The target is transcription factor E from Thermoproteota, an archaeal protein that assists transcription initiation; the chain used here may represent one domain of it. The site lies where a helical surface meets neighbouring strands, and the binder is a nanobody (VHH).

Target sequence: MEQLYTFIERLYGPETREVLRILYESGQELTEEQMAEKTGLKFNVIRRALNKLMESGFVIYRKQRDPDTGRLIFYWRVNFENLRPALVARKKAVIEKLRLRLEYERDNIFYTCPTDGLRFTFDEAMEYGMICPRCGSPLEPDERQEQIVSILEEVIQKLEEEIAKEERRG

Starting nanobody sequence: QVQLVQSGGGLVQAGGSLRLSCAASVRIDDLFEMGWYRQAPGKQRELVADIYAYDGPYYADSGKGRFTISRDNAKNTVYLQMNRLKPEDTAVYYCHADFYDSDDDDAWGQGTQVTVSS

The predicted pose of the binder on its target:
């Protein structure tokens, strides 16, 4: 569970991790009101967290129509049967996006404006005569590209190692 | 203090279509529920359609298959598309929002007259 909480916090933030945590630790279904009482979070924060967790497959709900008001009541719980598969699937989706960004970084040469920080591909920079179209400063080779590629590779490798561990556990 | 401002409505011949709009003063994806009610003369207000933060839409039998509720989060607006209108659809239509927040108060739009002539 600690690895799941760390991943959820990095991807969706600490409030979403907290909603997942109280659902997991309560061992029962909770309404938004009960989650608000247990966490101190506002209802709209809880709603956004639940949507993210549901879309990723970590939580599910059942519904019941309130006979007094006619409105739906939602009872949320952790999707225990799907926790590990959902975690693996979500990590794979993140890797896919990171690989697309990595390919973009590797397939281009970048230039930046030292004055305003705007970033251009080589083709764009050539179209502007190696001059920033906003401020007129000479464009310089992007110094961050090598670091960006290294970080993307490191994050992808770490996620792949985590997936391999999860898949061995079954 | 959620405020709902309705637009659309008016007079239409049977078989025609109308789209009602309801603009909210807050982000509609932060609300628990939004919906449409109607009240015909001498009748009680009845649910037409609603949509929840997590689930929906839902339709009353009277408009099922003819009416569509939708939302545009960029405009903070909920719509009711009404097709194949019948004289019995004549009513004042009200937008409703439930924001299930600290005060538990509902919000209602001002009402929009829909009149369907034969």

Residues are numbered sequentially along each chain, without an antibody numbering scheme. On the target, helices supply Glu32, Asn44, Arg47, Arg48, Leu50, Asn51 and Met54. Strands supply Tyr61, Lys63, Arg65, Gly70, Arg71, Leu72, Phe74 and Trp76, and loops add Lys42 and Thr69. The surface thus mixes many basic side chains with aromatic and aliphatic ones.

All structures and binding effects described here are computed from modelled interfaces, and none is measured. Each variant is built on and compared with the baseline, meaning the best design up to that point.

In the starting model, the binder's CDR2 lies against the strands, with Tyr52 on target Arg71, Leu72 and Phe74, and Tyr54 reaching across to the helices. Binder Asp30, Asp55 and Asp98 form salt bridges with target Arg48, Lys63 and Arg71, respectively.

The first variant combines D101N and S102G in CDR3 and comes out ahead in the prediction. Binder Asp101 only grazes target Phe43, and Ser102 has no persistent contact. Asn101 lightly touches target Phe43, Asn44 and Arg47, while Gly102 brushes Phe43. Elsewhere, binder Tyr54 gains a backbone hydrogen bond to target Tyr61. Removing a charge and adding glycine may help the loop settle, but such faint contacts explain little, and neither mutation is tested alone. Both enter the baseline.

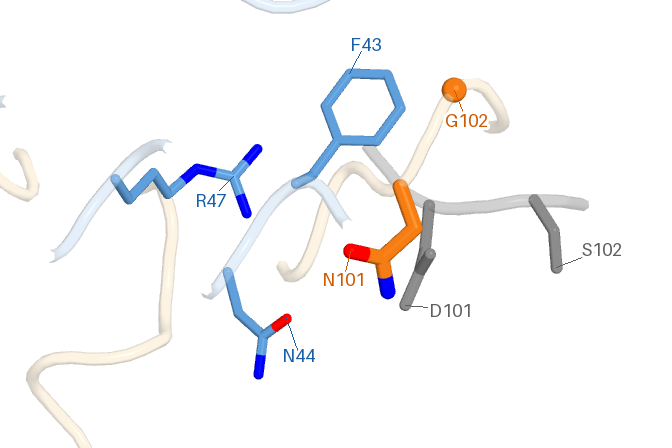
D101N and S102G beside target Phe43, Asn44 and Arg47, with old side chains in gray, new ones in orange and target residues in blue. Throughout, dashed lines are the polar contacts of just the one model drawn; a bond that most other predictions lack is treated as absent in the text.

D30N, in CDR1, is expected to reduce affinity. Binder Asp30 packs against target Asn44 and forms a salt bridge with Arg48, whereas Asn30 makes only glancing contact with Arg47 and Arg48. The amide is close to the carboxylate in size but has no charge, so the broken ion pair is a likely cause. The backbone hydrogen bond from binder Tyr54 to target Tyr61 also disappears. Asp30 is retained.

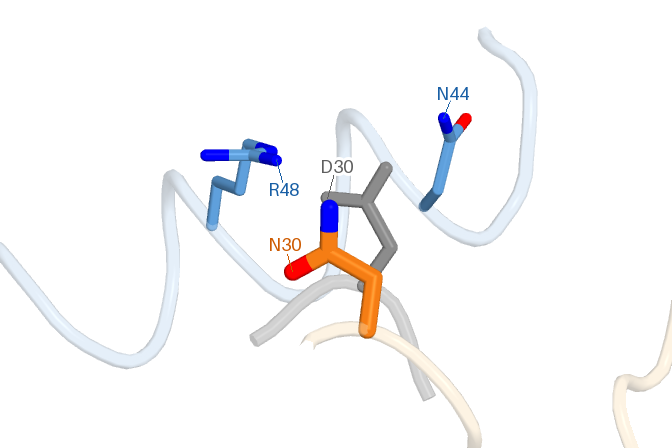
D30N shown with target Asn44 and Arg48.

The CDR3 mutation F99Y leaves the prediction essentially level. Binder Phe99 contacts target Arg47 through a backbone hydrogen bond, and Tyr99 merely skims Asn44 and Arg47. The added hydroxyl finds no steady partner on the target, and the loss of the backbone bond carries no evident cost. The baseline keeps Phe99.

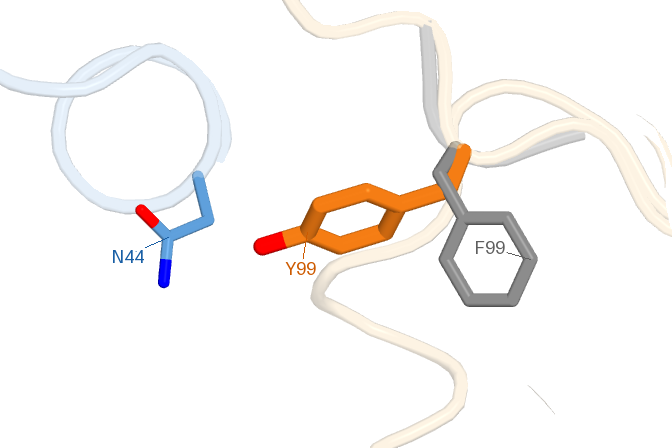
F99Y shown with target Asn44.

With Y58I in CDR2, the design comes out behind in the prediction. Binder Tyr58 hydrogen-bonds to target Lys63 and rests against Leu72. Isoleucine has no polar side-chain group to offer the lysine, and it sits only loosely near Lys63, Arg65 and Leu72. It therefore appears to surrender a polar contact without supplying useful packing in exchange. The mutation is dropped.

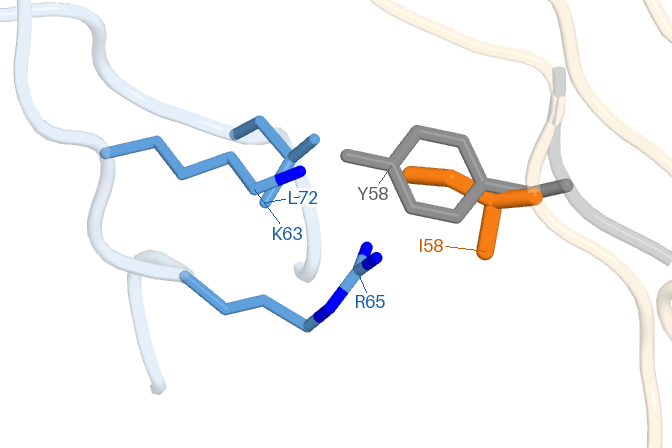
Y58I shown with target Lys63, Arg65 and Leu72.

Y54W, also in CDR2, is expected to enhance affinity. Binder Tyr54 hydrogen-bonds to target Glu32 and packs against Glu32, Arg47, Asn51, Met54, Phe74 and Trp76. Tryptophan gives up the Glu32 contacts, keeps the rest along with the backbone hydrogen bond to Tyr61, and extends the packing to Leu50 and Tyr61. The larger indole probably fills this partly hydrophobic patch between helix and strands more completely.

The pose also shifts. Binder Asp50 gains a salt bridge with target Arg65, binder Tyr52 bonds to the backbone of target Leu72, and binder His96 meets target Arg71. Binder Asp30, meanwhile, loses its hold on target Asn44 and Arg48. Trp54 joins the baseline.

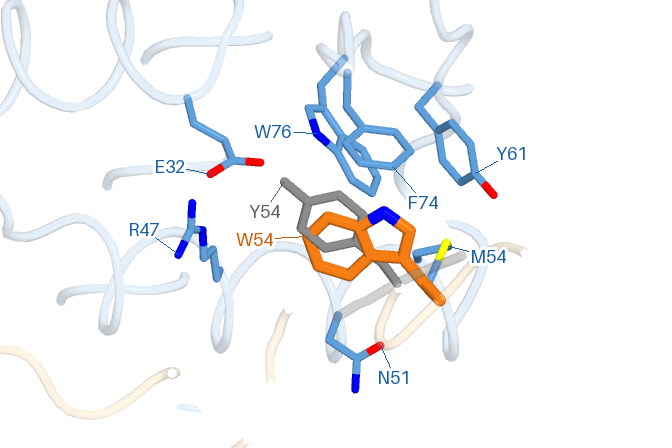
Y54W shown with target Glu32, Arg47, Asn51, Met54, Tyr61, Phe74 and Trp76.

The variant carrying F32I in CDR1 comes out far behind in the prediction. Binder Phe32 packs against target Arg47, and Ile32 retains that contact while adding Asn44, so the local contacts do not account for the result. The losses lie elsewhere: binder Asp50, Tyr52 and His96 lose their respective links to target Arg65, the Leu72 backbone and Arg71. The β-branched side chain may disturb how the loops sit together. Phe32 stays.

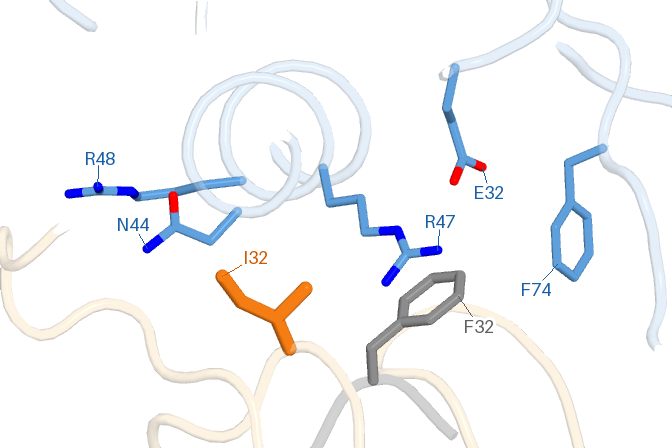
F32I shown with target Glu32, Asn44, Arg47, Arg48 and Phe74.

Reversing a CDR2 charge with D50R is expected to reduce affinity. Binder Asp50 pairs with target Arg65, whereas Arg50 lies against target Arg71, bringing like charges together. The pose moves, and although binder Asp29 picks up a salt bridge with target Arg48, binder Trp54 loses contact with target Asn51 and binder Asp55 loses its hydrogen bond to target Tyr61. Replacing attraction with repulsion beside these basic strands is the likely explanation. Asp50 is kept.

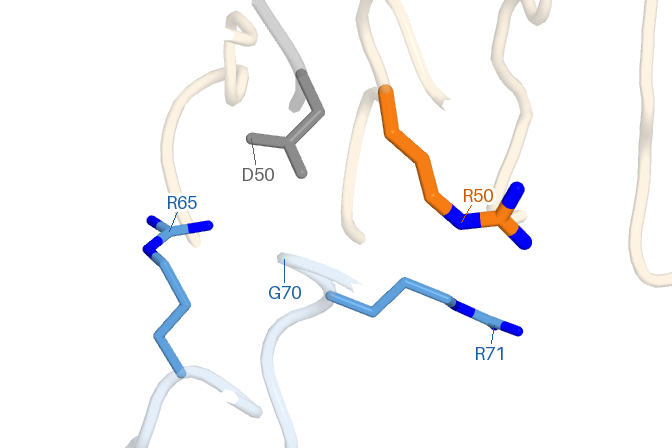
D50R shown with target Arg65, Gly70 and Arg71.

Together, D98Y and Y100M in CDR3 put the design far behind in the prediction. In this baseline, binder Asp98 forms a salt bridge with target Arg47, while binder Tyr100 packs on the same arginine and makes a backbone hydrogen bond with Asn44. Tyr98 instead lies against target Arg71, and Met100 moves its packing and backbone bond to Arg48. Arg47 thus loses both an acidic partner and an aromatic neighbour. Either loss could matter, and the variant cannot separate them. Neither mutation is carried forward.

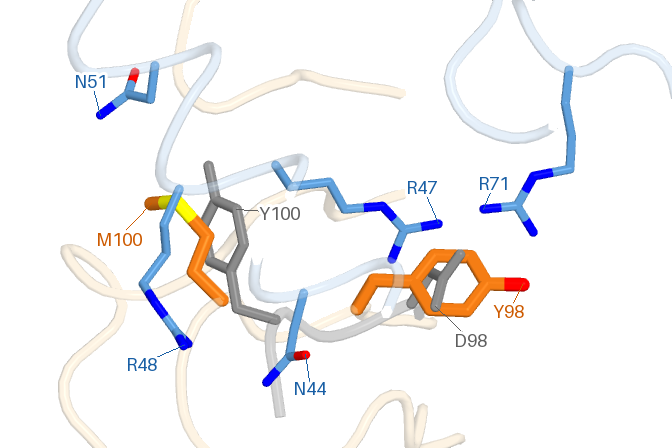
D98Y and Y100M shown with target Asn44, Arg47, Arg48, Asn51 and Arg71.

Y58N, in CDR2, comes out ahead in the prediction. Binder Tyr58 hydrogen-bonds to target Lys63 and packs against Lys63 and Leu72; asparagine keeps only the hydrogen bond. Nearby, binder framework residue Leu47 now contacts target Arg65, binder Tyr52 hydrogen-bonds to target Arg71, and binder Trp54 reaches target Glu32. Taken with Y58I, this suggests that the polar link matters more than bulk here, and that a smaller residue lets its neighbours approach the target. Asn58 becomes part of the baseline.

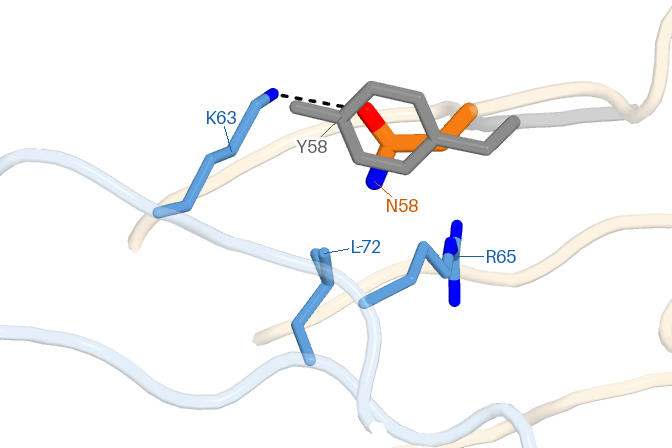
Y58N shown with target Lys63, Arg65 and Leu72.

F32Y in CDR1 produces no clear change in predicted affinity. The ring at binder position 32 still packs against target Arg47, and the new hydroxyl hydrogen-bonds to target Glu32. Binder Trp54, however, loses its contact with that glutamate, so one interaction may simply replace another. The baseline is unchanged.

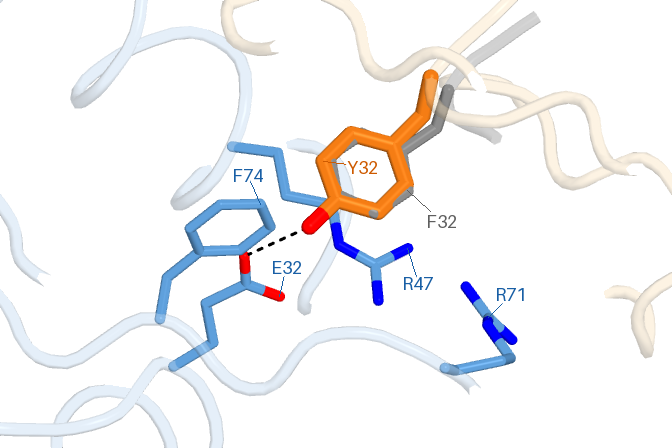
F32Y shown with target Glu32, Arg47, Arg71 and Phe74.

For D103N in CDR3, the prediction is about the same as for the baseline. Binder Asp103 has only a fleeting contact with target Lys42, and Asn103 has no stable contact at all. A charge this peripheral seems to contribute little, even with a lysine nearby. The mutation is not adopted.

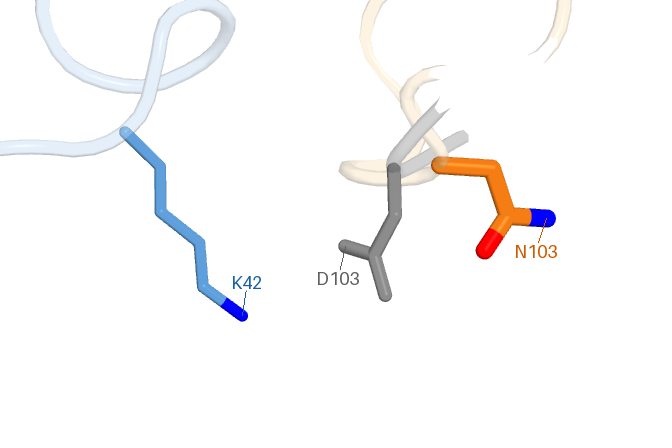
D103N shown with target Lys42.

F32L in CDR1 is expected to leave affinity roughly unchanged. Like the phenylalanine, binder Leu32 packs against target Arg47, and it also reaches Asn44 and Arg48. Binder Asn58 gains contact with target Leu72, but binder Glu33 loses its salt bridge with target Arg71, among other exchanges. An aromatic ring is evidently not required at position 32. The contrast with isoleucine may reflect where the side chain branches, although the two are tested on different baselines. Phe32 remains.

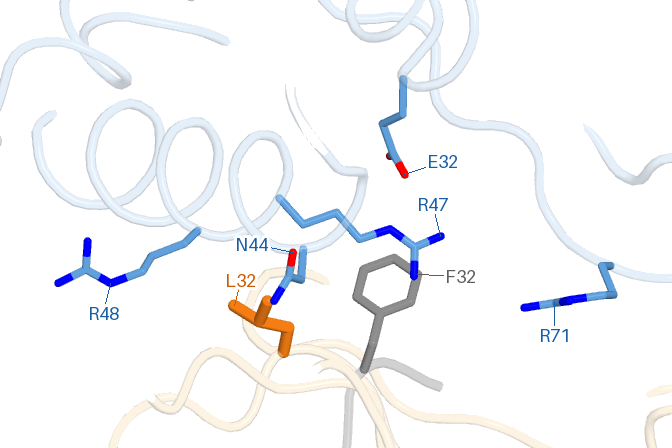
F32L shown with target Glu32, Asn44, Arg47, Arg48 and Arg71.

The Y100F variant, in CDR3, comes out even with the baseline in the prediction. Binder Tyr100 packs against target Arg47 and Arg48 and has a backbone hydrogen bond to Asn44. Phe100 preserves both arginine contacts, adds Asn51 and transfers the backbone bond to Arg48. The hydroxyl appears dispensable as long as a ring lies against the arginines. The baseline retains Tyr100.

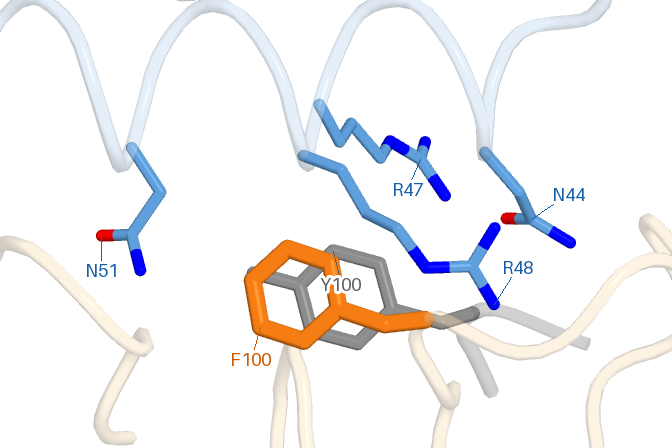
Y100F shown with target Asn44, Arg47, Arg48 and Asn51.

Pairing A53G in CDR2 with Y100V in CDR3 is expected to reduce affinity substantially. Binder Ala53 just touches target Asn51, and glycine makes no lasting contact. Binder Val100 keeps the backbone bond to target Asn44 and the packing on Arg48 but no longer covers Arg47. Target Arg71 also loses its links to binder Glu33 and Tyr52. The missing ring is a plausible cause, but so is added flexibility next to Trp54, and neither is isolated. Both mutations are discarded.

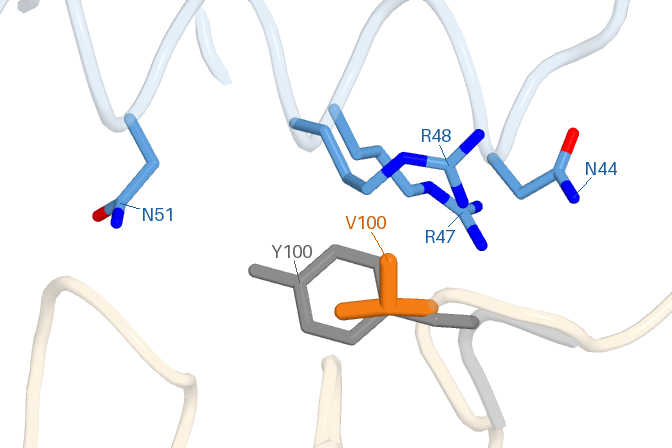
Y100V shown with target Asn44, Arg47, Arg48 and Asn51.

D30E in CDR1 has no appreciable effect on the prediction. Binder Asp30 has no steady target contact in the current pose, and the longer glutamate does not establish one. The salt bridge with target Arg48 that seems important in D30N belongs to the pose preceding Y54W, which shows how the role of a position can depend on the rest of the design. Asp30 is left in place.

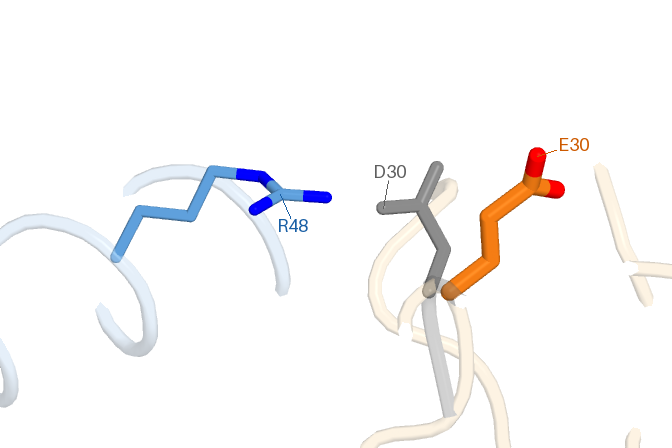
D30E shown with target Arg48.

W54Y, which restores the original CDR2 residue, comes out far behind in the prediction. Tyrosine regains the hydrogen bond to target Glu32 and still packs against Glu32, Arg47, Phe74 and Trp76. It loses the tryptophan's contacts with target Leu50, Asn51, Met54 and Tyr61, including the backbone bond, and binder Glu33 separates from target Arg71. This mirrors Y54W and supports the inference that broad packing outweighs a hydrogen bond to the glutamate. Trp54 is retained.

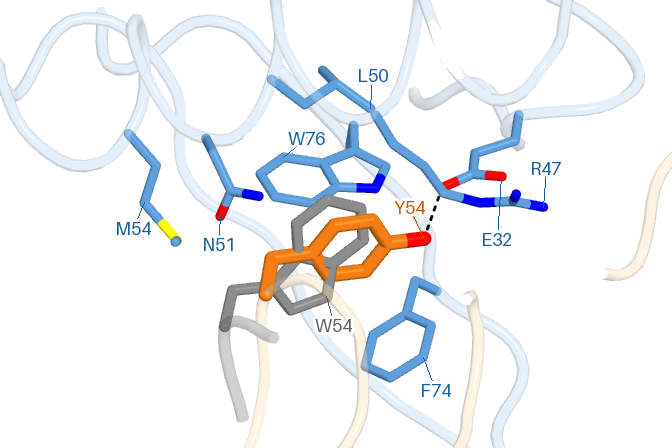
W54Y shown with target Glu32, Arg47, Leu50, Asn51, Met54, Phe74 and Trp76.

The combination of N58Y in CDR2 and D98L in CDR3 is expected to reduce affinity sharply. Binder Tyr58 keeps the hydrogen bond to target Lys63 and recovers packing on Lys63 and Leu72. Binder Asp98 forms salt bridges with target Arg47 and Arg71, whereas Leu98 only grazes Arg71. That arginine also loses its salt bridge with binder Glu33 and its hydrogen bond with binder Tyr52. Undoing Y58N probably costs something, and removing the carboxylate may add to it, but their shares are unresolved. Neither mutation is kept.

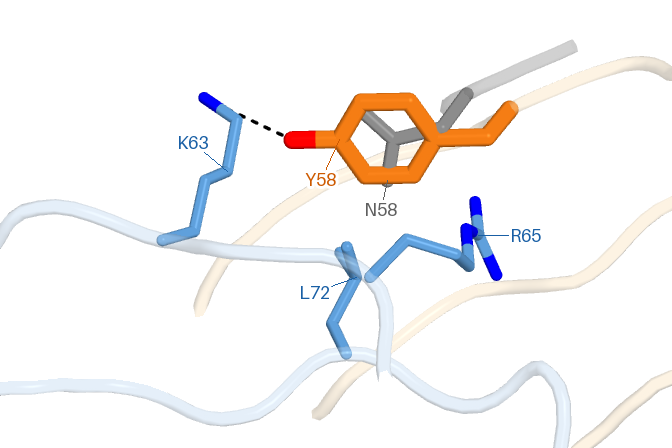
N58Y shown with target Lys63, Arg65 and Leu72.

The best design overall carries Y54W, Y58N, D101N and S102G. It comes out far ahead of the starting nanobody in the prediction, and its modelled interface is of moderate confidence.

Final nanobody sequence: QVQLVQSGGGLVQAGGSLRLSCAASVRIDDLFEMGWYRQAPGKQRELVADIYAWDGPNYADSGKGRFTISRDNAKNTVYLQMNRLKPEDTAVYYCHADFYNGDDDDAWGQGTQVTVSS

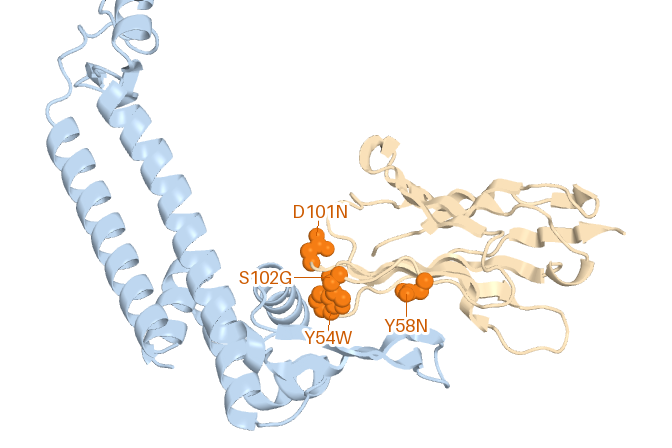
The whole final complex, with the target in pale blue, the binder in pale orange and side chains that differ from the start as orange spheres.

For this target, the predictions favor a large aromatic anchor surrounded by acidic and polar partners for the basic residues. The best-supported choice is tryptophan at binder position 54, covering the patch around target Leu50, Met54, Tyr61, Phe74 and Trp76, with binder Tyr52 alongside on target Leu72 and Phe74. Binder position 58 does best with a small hydrogen-bonding side chain facing target Lys63. Binder Glu33, Asp50, Asp55 and Asp98 match target Arg71, Arg65, Lys63 and the Arg47–Arg71 pair, respectively, although only Asp50 is tested alone. Against target Arg47, binder position 32 accepts phenylalanine, tyrosine or leucine, and position 100 accepts tyrosine or phenylalanine.

The predictions disfavor a positive charge at binder position 50, isoleucine at 32 or 58, and a return to tyrosine at 54. Removing the acid at 98 or the ring at 100 also appears unwise, though that evidence comes only from paired mutations. Conservative changes at binder positions 99 and 103, and at 30 once it has left the interface, offer no predicted gain.